# An Antibody Fv Against a HEAT Repeat Protein from Leptospira biflexa

The target is a HEAT repeat domain-containing protein from Leptospira biflexa. HEAT repeats are paired helices that stack side by side into an elongated scaffold. The binder is an antibody Fv, made of a heavy chain (VH) and a light chain (VL).

Target sequence: MKRIFIFLLIVTSIGIYSESLDPIKLEKITSFLTQIRHTNDVDWKNGLESIDPNPVPYLENVIASNTVRTYVKGNAIEALKALQSNEADTLLIKVFGDANGSKNLRKSAIRVYAEKNATVNESKTKAVFSTTLKEKEFLDFSTKQIDTAKSKKQFQKQGSQLGKTDMLLKKKTD

Starting Fv, VH and VL: VH: QVQLQESGAELVRPGASVKLSCKASGYTLDDYYFNWVKQRPGQGLEWIGNIILGDGNTNYNQKFKDKATLTVDKSSNTAYIQLSSPTSEDSAVYYCTRADIKETYWGQGTTLTVSA VL: DIQLTQSPALMSASPGEKVTMTCSASSSTPYIYWYQQKPRSSPKPWIYLVRKLFSGVPARFSGSGSGTSYSLTISSMEAEDAATYYCQQDYGYTATFGGGTKLELK

Structure prediction before any mutation:
Amino acid sequence: MKRIFIFLLIVTSIGIYSESLDPIKLEKITSFLTQIRHTNDVDWKNGLESIDPNPVPYLENVIASNTVRTYVKGNAIEALKALQSNEADTLLIKVFGDANGSKNLRKSAIRVYAEKNATVNESKTKAVFSTTLKEKEFLDFSTKQIDTAKSKKQFQKQGSQLGKTDMLLKKKTD
Amino acid sequence: QVQLQESGAELVRPGASVKLSCKASGYTLDDYYFNWVKQRPGQGLEWIGNIILGDGNTNYNQKFKDKATLTVDKSSNTAYIQLSSPTSEDSAVYYCTRADIKETYWGQGTTLTVSA
Amino acid sequence: DIQLTQSPALMSASPGEKVTMTCSASSSTPYIYWYQQKPRSSPKPWIYLVRKLFSGVPARFSGSGSGTSYSLTISSMEAEDAATYYCQQDYGYTATFGGGTKLELK
Repeated sequence: MKRIFIFLLIVTSIGIYSESLDPIKLEKITSFLTQIRHTNDVDWKNGLESIDPNPVPYLENVIASNTVRTYVKGNAIEALKALQSNEADTLLIKVFGDANGSKNLRKSAIRVYAEKNATVNESKTKAVFSTTLKEKEFLDFSTKQIDTAKSKKQFQKQGSQLGKTDMLLKKKTD
Repeated sequence: QVQLQESGAELVRPGASVKLSCKASGYTLDDYYFNWVKQRPGQGLEWIGNIILGDGNTNYNQKFKDKATLTVDKSSNTAYIQLSSPTSEDSAVYYCTRADIKETYWGQGTTLTVSA
Repeated sequence: DIQLTQSPALMSASPGEKVTMTCSASSSTPYIYWYQQKPRSSPKPWIYLVRKLFSGVPARFSGSGSGTSYSLTISSMEAEDAATYYCQQDYGYTATFGGGTKLELK
């Protein structure tokens, strides 16, 4: 059932309509992404949506370009993490499912998709990877990214409990 | 300023494999695309394929996927094209490019002549 | 794959004439580039992202278009503009060149 919904969404939202993109907005979005050298503290959503309220089709064009440097494509992938829309998730799936993309680009899309979705719905995330990825290298990588996302959540819990324990110990010794 | 220096003109017999090179001088980061473009005498430009310098990922025009093999040597900033089983149809100028939106560079071209 | 059709294949213009050539794409994406090539020389980058001039390109050149229809315009032909012009579209991890428009001085 979940796999059927994913396939139907992809077919109906991507395959039927092609909209003309504004070259001026594509230039502005590409320039925004090109200027980012460090992803910390970037306001992806407001930075992109101030140019166009639906930036995802523009990000698709940046990612699929052969003249755009690969770090700029990496920034576009990170921007998709910050966009909380079905279109952003659909584009991530298209990116890691596209055998014509570079290995690093596909792996970045897998990582971001797992970071967004693995702790929210692990079984759906596994199903998306298993139905989309055909190569063993990428399937193995997707399993590692799911485990990494779960471990990050575990370490956050562990760190919070260590902080509580440290505060309790300070109370005891006072 | 980046300059692309291509290898010198080649004269080969049919079937003798040939490897052309394109060396980037100046600073070139691992995340650029290098393209190869074919131009026969009096004809237009044909895109052969590209390669990412840093990880060797390639994309090919389907017309050339059984003809051309693209490789890179990261330590020397050099891209290569190897042509298998050349025929007279492969006689052309071969250009390399380093793609960027605002700063795309073209090499001077290498003339390949395949003669009987 | 995106297909590019350039029109006309061959044209002539006298000094001072306005020149317009077209590039039609089978798919809509604004990663459109133009190159100028003179005989026995490599192509030179000319226009990027539909409308932006590369450094050193004379201001009499302009690019325009959207969707599937793009053009290169010379506002006033000069003798040095005689060349072959190629459009290129960059989409889907591949690239495609148009067939070229040869512009001759009349």

Residues are numbered sequentially along each chain shown, not by an antibody scheme. Structures and binding outcomes alike are computed estimates, and only experiments could confirm them.

The site combines helix surfaces with the loops between them. VH covers the target stretch from N66 to K73, where R69 and K73 supply positive charge, and reaches across to N100 and S102. VL covers a greasy patch at L21, P23 and L26, the acidic E27 beside it, and the turn from A64 to T67. Each mutant below is built from the current lead, meaning the best design so far, and is compared with it.

1. The first mutant carries one swap in CDR-L3, VL Y91->R. In the starting design, Y91 packs against target A64. If Y91->R goes ahead, the current lead is predicted to be matched as a binder of the target, so the lead stays as it is. R91 only grazes A64. The likely reading is that little of the predicted binding depends on the tyrosine's contact with this small alanine.

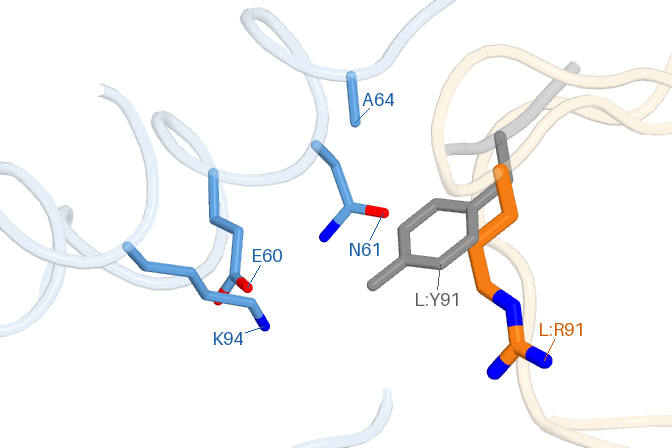
VL Y91->R beside target residues E60, N61, A64 and K94, with the old side chain in gray, the new one in orange and the target in blue. Dashes in these pictures mark polar contacts in a single prediction; only those that persist from model to model count as bonds in the text.

2. The next swap is in CDR-L2, VL R51->E. R51 lies at the edge of the interface, lightly touching target I24. With R51->E, the binder is expected to bind less tightly, and the lead is kept. E51 makes similarly light contact with P23 and I24, so contacts alone do not explain the drop. Charge may: the swap replaces a positive side chain with a negative one close to the acidic target residue E27.

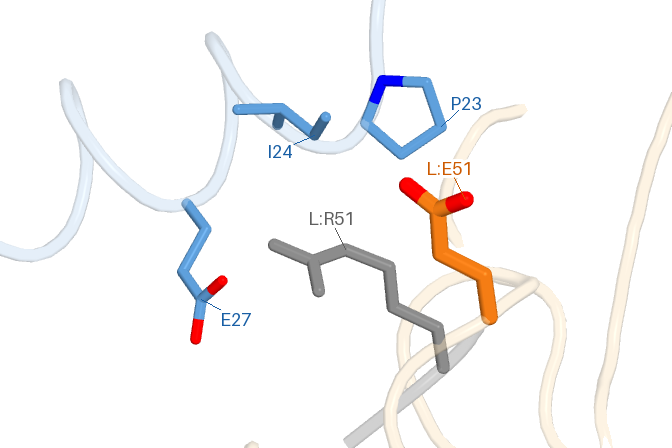
VL R51->E beside target residues P23, I24 and E27.

3. This mutant combines three VL swaps: Y33->F in CDR-L1, with D90->N and G92->Y in CDR-L3. Y33 packs on target T67 and H-bonds to it. D90 packs on S65, N66 and T67 and makes several H-bonds there, while G92 pairs backbone to backbone with A64. The prediction for the trio is weakened affinity for the target, and the lead stands. F33 keeps its packing but loses the H-bond, and N90 keeps only packing on N66 and T67. Y92 gains contacts with E60 and K94 and holds the A64 pairing. Lost polar contacts may outweigh the new ones, but the three effects cannot be separated.

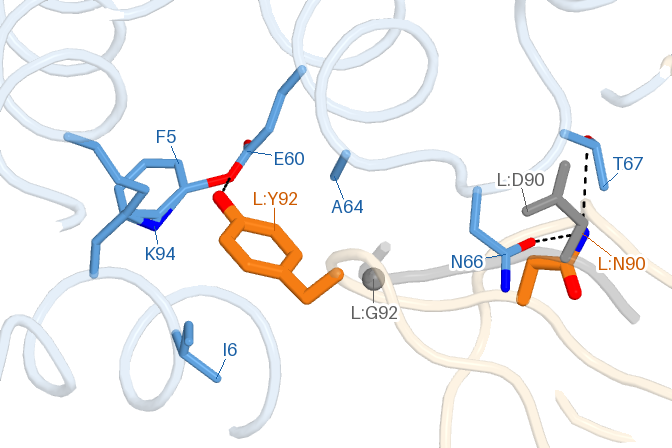
VL D90->N and G92->Y near target residues E60, A64, N66, T67 and K94.

4. Here VH D31->Q in CDR-H1 joins VL G92->E and Y93->S in CDR-L3. D31 forms a salt bridge with target R69, packs on R69 and T70, and pairs with T70 through the backbone. G92 has its backbone pairing with A64. Y93 shares that type of pairing and also packs on A64, D98, N100 and G101. If these swaps were made, binding would probably be badly compromised, according to the prediction, and the lead is unchanged. The model finds no dependable bound arrangement, so there are no new contacts to read. Losing the negative charge opposite R69 is a plausible contributor, though not one this mutant can isolate.

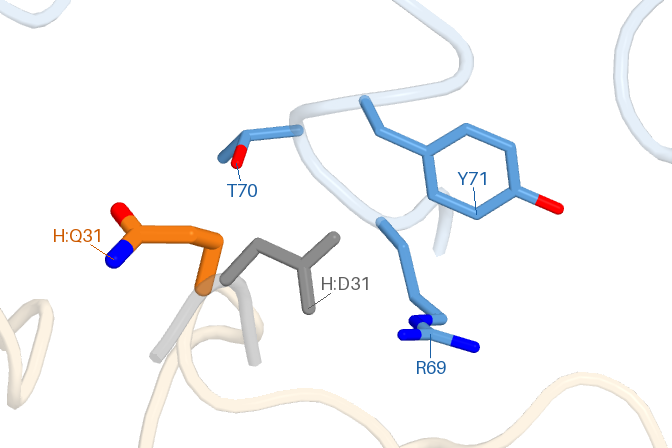
VH D31->Q laid onto the earlier design's pose, near target residues R69, T70 and Y71.

5. Two CDR-H1 swaps, VH L29->V and Y32->S, are paired with VL D90->Y in CDR-L3. L29 lightly touches target R69, and Y32 packs on it. D90 holds its network of H-bonds with S65, N66 and T67. Evaluated together, the swaps give a binder predicted to bind far more weakly than the current lead, which carries on. V29 now packs on R69, while S32 only brushes it. Y90 packs on N66 and T67 and pairs with N66 through the backbone, but has none of the aspartate's side-chain H-bonds. Elsewhere, VH Y33 loses its packing on K73 and VH A99 its packing on T67. The loss of polar contacts at position 90 may matter, but blame cannot be assigned to one swap.

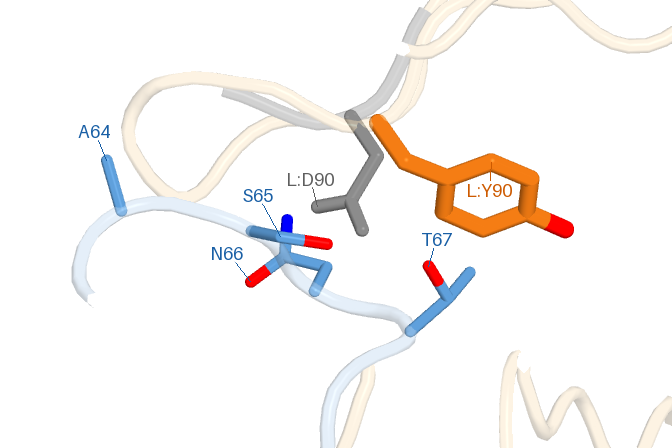
VL D90->Y beside target residues A64, S65, N66 and T67.

6. VH Y32->T is tested alone. Y32, in CDR-H1, packs its ring on target R69. If Y32->T goes ahead, the current lead is predicted to be matched, not outperformed, and it remains in place. T32 still packs on R69. At a distance, VL Y91 gains packing and an H-bond with E60, while VH I52 loses its packing on T70. The smaller side chain seems to give enough contact here, so the aromatic ring looks dispensable.

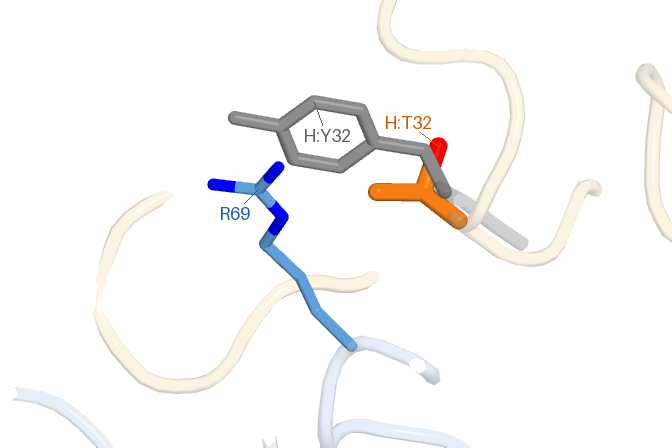
VH Y32->T beside target residue R69.

7. One position along, the swap is VH Y33->E. Y33 packs on target N66, T70 and K73 and H-bonds to K73. With Y33->E, the binder is expected to bind far less tightly, so the lead is retained. No reliable bound arrangement emerges from the model. Glutamate could in principle attract the positive K73, so charge does not account for the result. Loss of the broad aromatic surface is the likelier cause.

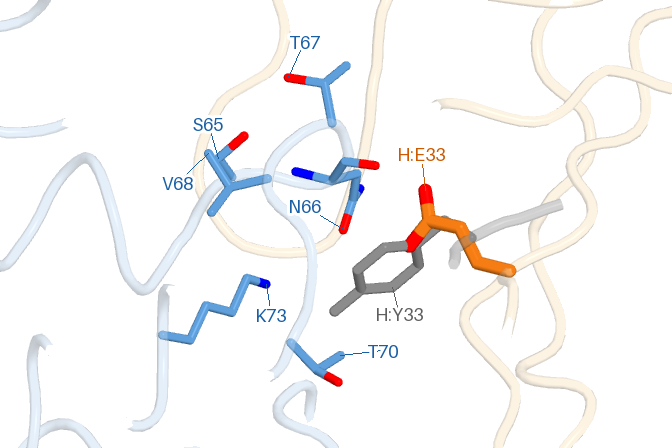
VH Y33->E laid onto the earlier design's pose, near target residues N66, T70 and K73.

8. This mutant joins VH Y33->T to VL D90->P and Y91->N. Y33 supplies the contacts with N66, T70 and K73 just described, D90 its H-bonds around S65 to T67, and Y91 its packing on A64. The prediction for the set is strongly weakened affinity for the target, and the lead does not change. Again the model offers no trustworthy pose. Threonine lacks the tyrosine's aromatic bulk and proline the aspartate's polar group, and either loss could contribute. The mutant does not say which matters more.

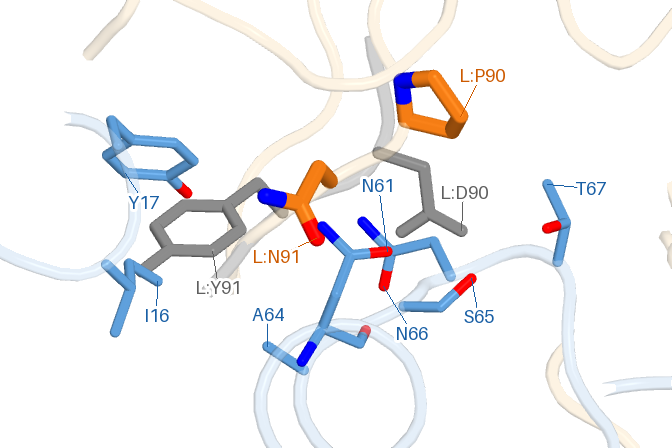
VL D90->P and Y91->N near target residues N61, A64, S65, N66 and T67.

9. The swap is VH N57->H, in CDR-H2. N57 packs on target S102. If N57->H were made, binding to the target would probably be improved, by the model's estimate, and this mutant becomes the current lead. H57 packs on G101 and S102, and its side chain H-bonds to the backbone of N100. VH Y32 also gains an H-bond to R69. Histidine's larger, still polar side chain probably lets it cover more of this loop than asparagine does.

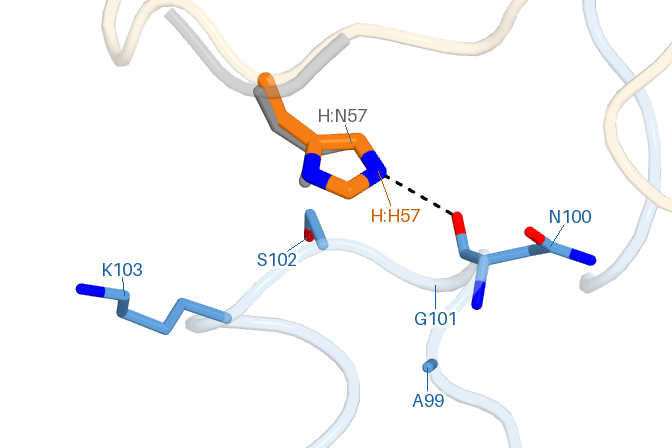
VH N57->H beside target residues N100, G101 and S102.

10. Three VL swaps come together: S28->T in CDR-L1, K52->N in CDR-L2 and T94->Y in CDR-L3. S28 lightly touches target S20 and L21. K52 packs on E27 and forms a salt bridge with it, and T94 H-bonds to N66 through its backbone. Evaluated as a set, they give a binder predicted to bind more weakly than the current lead, which is kept. N52 H-bonds to E27 but cannot form the salt bridge, T28 makes only light contact, and Y94 retains its backbone H-bond. Elsewhere, VL T29 loses its H-bond to N61 and VL Y31 its H-bond to T30. The missing positive charge opposite E27 is one candidate among three swaps.

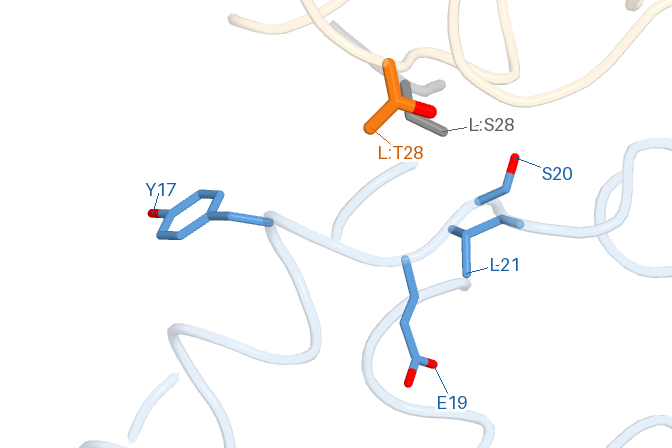
VL S28->T near target residues E19, S20 and L21.

11. VH D31->S is combined with VL Y33->F and G92->E. D31 has its salt bridge with target R69, Y33 its H-bond and packing with T67, and G92 its backbone pairing with A64. If the three go ahead, the current lead is predicted to remain much the better binder of the target, and it is carried forward. The model gives no credible complex. Serine, like glutamine before it, cannot supply a charge to pair with R69, but the companion swaps leave the cause open.

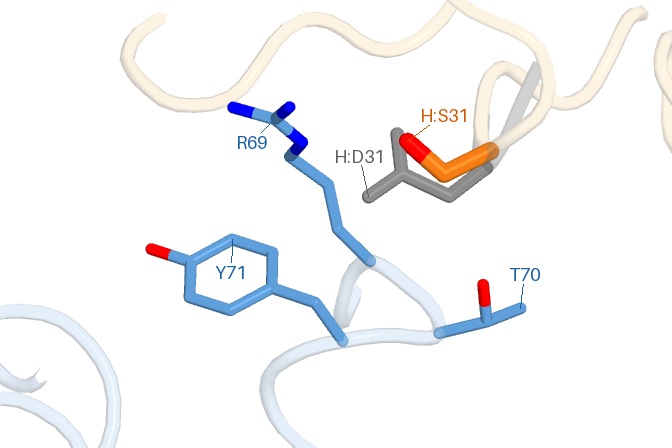
VH D31->S laid onto the earlier design's pose, near target residues R69, T70 and Y71.

12. VL G92->D is made alone. G92 has no side chain, and its contact is the backbone pairing with target A64. With G92->D, the binder is expected to bind far less tightly, and the lead holds. The A64 pairing survives, yet VH Y32 loses its H-bond to R69, VL T29 its H-bond to N61, and VL Y31 its packing on V62. A probable cause is the new negative charge near target D98, itself acidic.

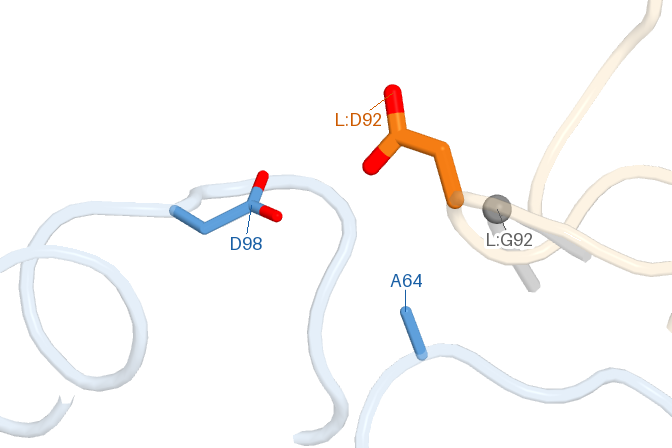
VL G92->D beside target residues A64 and D98.

13. VL S28->T returns, this time by itself. S28 makes light contact with target S20 and L21. The prediction is that affinity for the target stays about as it is, so the lead is not replaced. T28 lightly touches E19, S20 and L21. One extra methyl group at this edge seems to matter little, which makes S28->T an unlikely source of the earlier triple mutant's weakness.

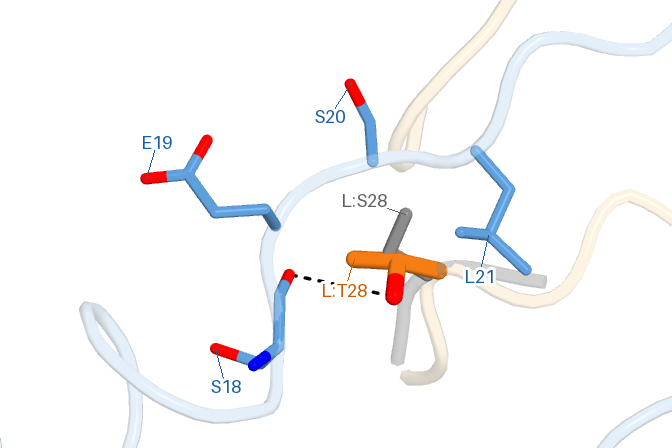
VL S28->T, as a single swap, near target residues E19, S20 and L21.

14. Three VL swaps are combined: P30->V and Y31->M in CDR-L1, and D90->N in CDR-L3. P30 packs on target L21, P23 and L26. Y31 packs on L26, N61, V62, S65 and V68 and H-bonds to T30, while D90 has its polar contacts with S65, N66 and T67. If these swaps were made, binding would probably be improved, the model suggests, and this mutant becomes the current lead. V30 keeps all three greasy contacts, but M31 packs only on S65. N90 packs on N66 and T67 and H-bonds to N66 through both side chain and backbone. VH N59 gains packing on N100 and VL Y93 on I63, whereas the H-bonds from VH Y32 to R69 and from VL T29 to N61 disappear. With contacts both won and lost, the gain is not clearly explained and belongs to the trio.

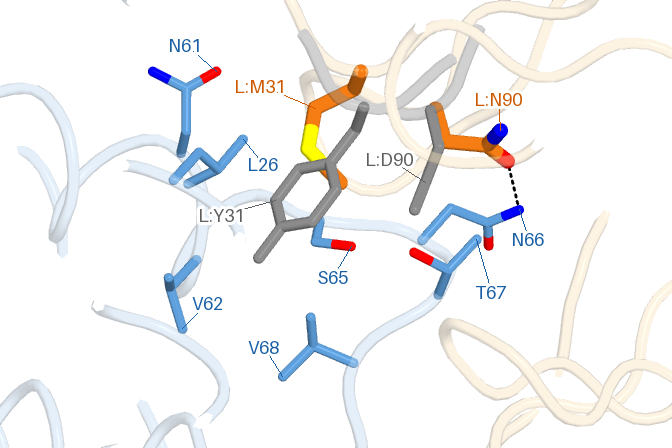
VL Y31->M and D90->N near target residues L26, N61, S65, N66, T67 and V68.

15. The swap is VL L49->I, in CDR-L2. L49 packs on target E27. Evaluated alone, it gives a binder predicted to bind about as strongly as the current lead, which stays. I49 packs on P23 as well as E27, and VL M31 gains packing on L26, but the salt bridge between VL K52 and E27 is lost. Leucine and isoleucine are close in size and greasiness, which fits the small effect.

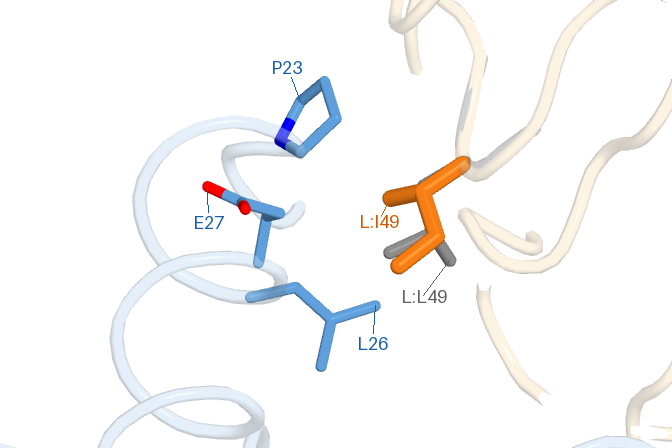
VL L49->I beside target residues P23, L26 and E27.

16. The swap is VL V30->A. V30 packs on target L21, P23 and L26. If V30->A goes ahead, the current lead is predicted to be matched as a binder of the target, and it is kept. A30 only skims L21, L26 and N61. VL M31 gains packing on L26 and N61, while VH I101 loses its packing on T30. The new methionine contacts may make up for the smaller alanine.

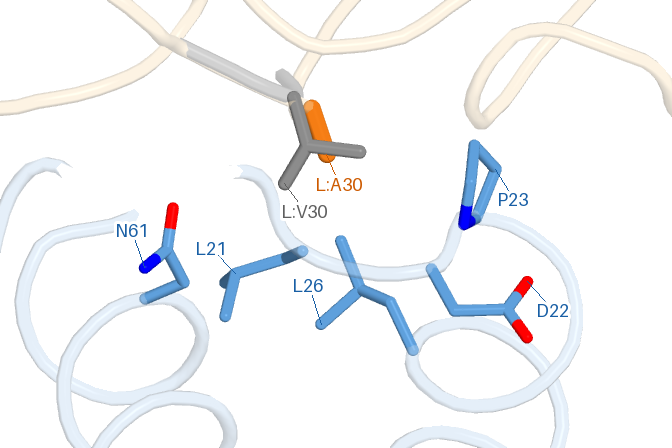
VL V30->A beside target residues L21, P23, L26 and N61.

The best design overall is therefore the mutant that joins VH N57->H with VL P30->V, Y31->M and D90->N. It is predicted to bind far better than the starting Fv.

Final Fv, VH and VL: VH: QVQLQESGAELVRPGASVKLSCKASGYTLDDYYFNWVKQRPGQGLEWIGNIILGDGHTNYNQKFKDKATLTVDKSSNTAYIQLSSPTSEDSAVYYCTRADIKETYWGQGTTLTVSA VL: DIQLTQSPALMSASPGEKVTMTCSASSSTVMIYWYQQKPRSSPKPWIYLVRKLFSGVPARFSGSGSGTSYSLTISSMEAEDAATYYCQQNYGYTATFGGGTKLELK

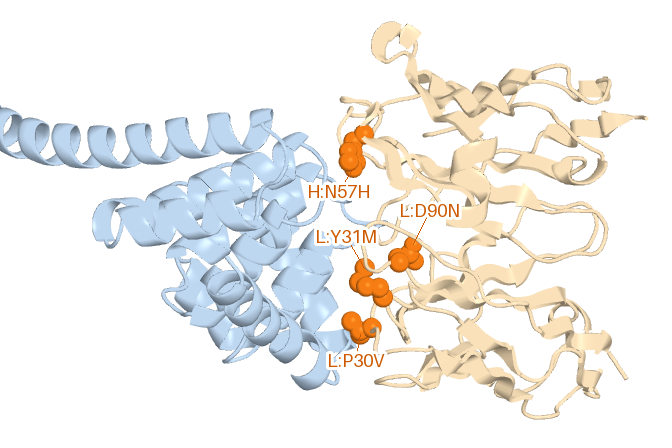
The whole final complex, with the target in pale blue, the binder in pale orange and the side chains that differ from the start as orange spheres.

What this target wants from a binder, as far as the predictions show, is an anchor at each end of the N66 to K73 stretch and a close-fitting light chain. At VH 33 they favor an aromatic residue that can lie against T70 and K73: glutamate alone is heavily penalized, and threonine appears in a failing combination. At VH 31 they favor keeping the acid that pairs with R69, although its replacements were only tried alongside other swaps. VH 32 is more forgiving, since threonine serves about as well as tyrosine. At VH 57, histidine is favored for reaching the loop from N100 to S102.

On the light chain, G92 is best left as glycine beside A64. Aspartate alone is strongly unfavorable, and glutamate and tyrosine occur only in weaker combinations. Position 90 suits a small polar side chain facing N66 and T67. Asparagine appears in both a weaker and a better combination, so its own value is unsettled, while tyrosine and proline appear only in much weaker ones. Near E27, the predictions advise against an acid at VL 51. A positive residue at VL 52 looks sensible, but the evidence is mixed: its loss comes in a weaker combination, yet the salt bridge can vanish from the model without a clear penalty. Positions 28, 30, 49 and 91 of VL each tolerate at least one single swap, which makes them reasonable places to vary while the anchors are held.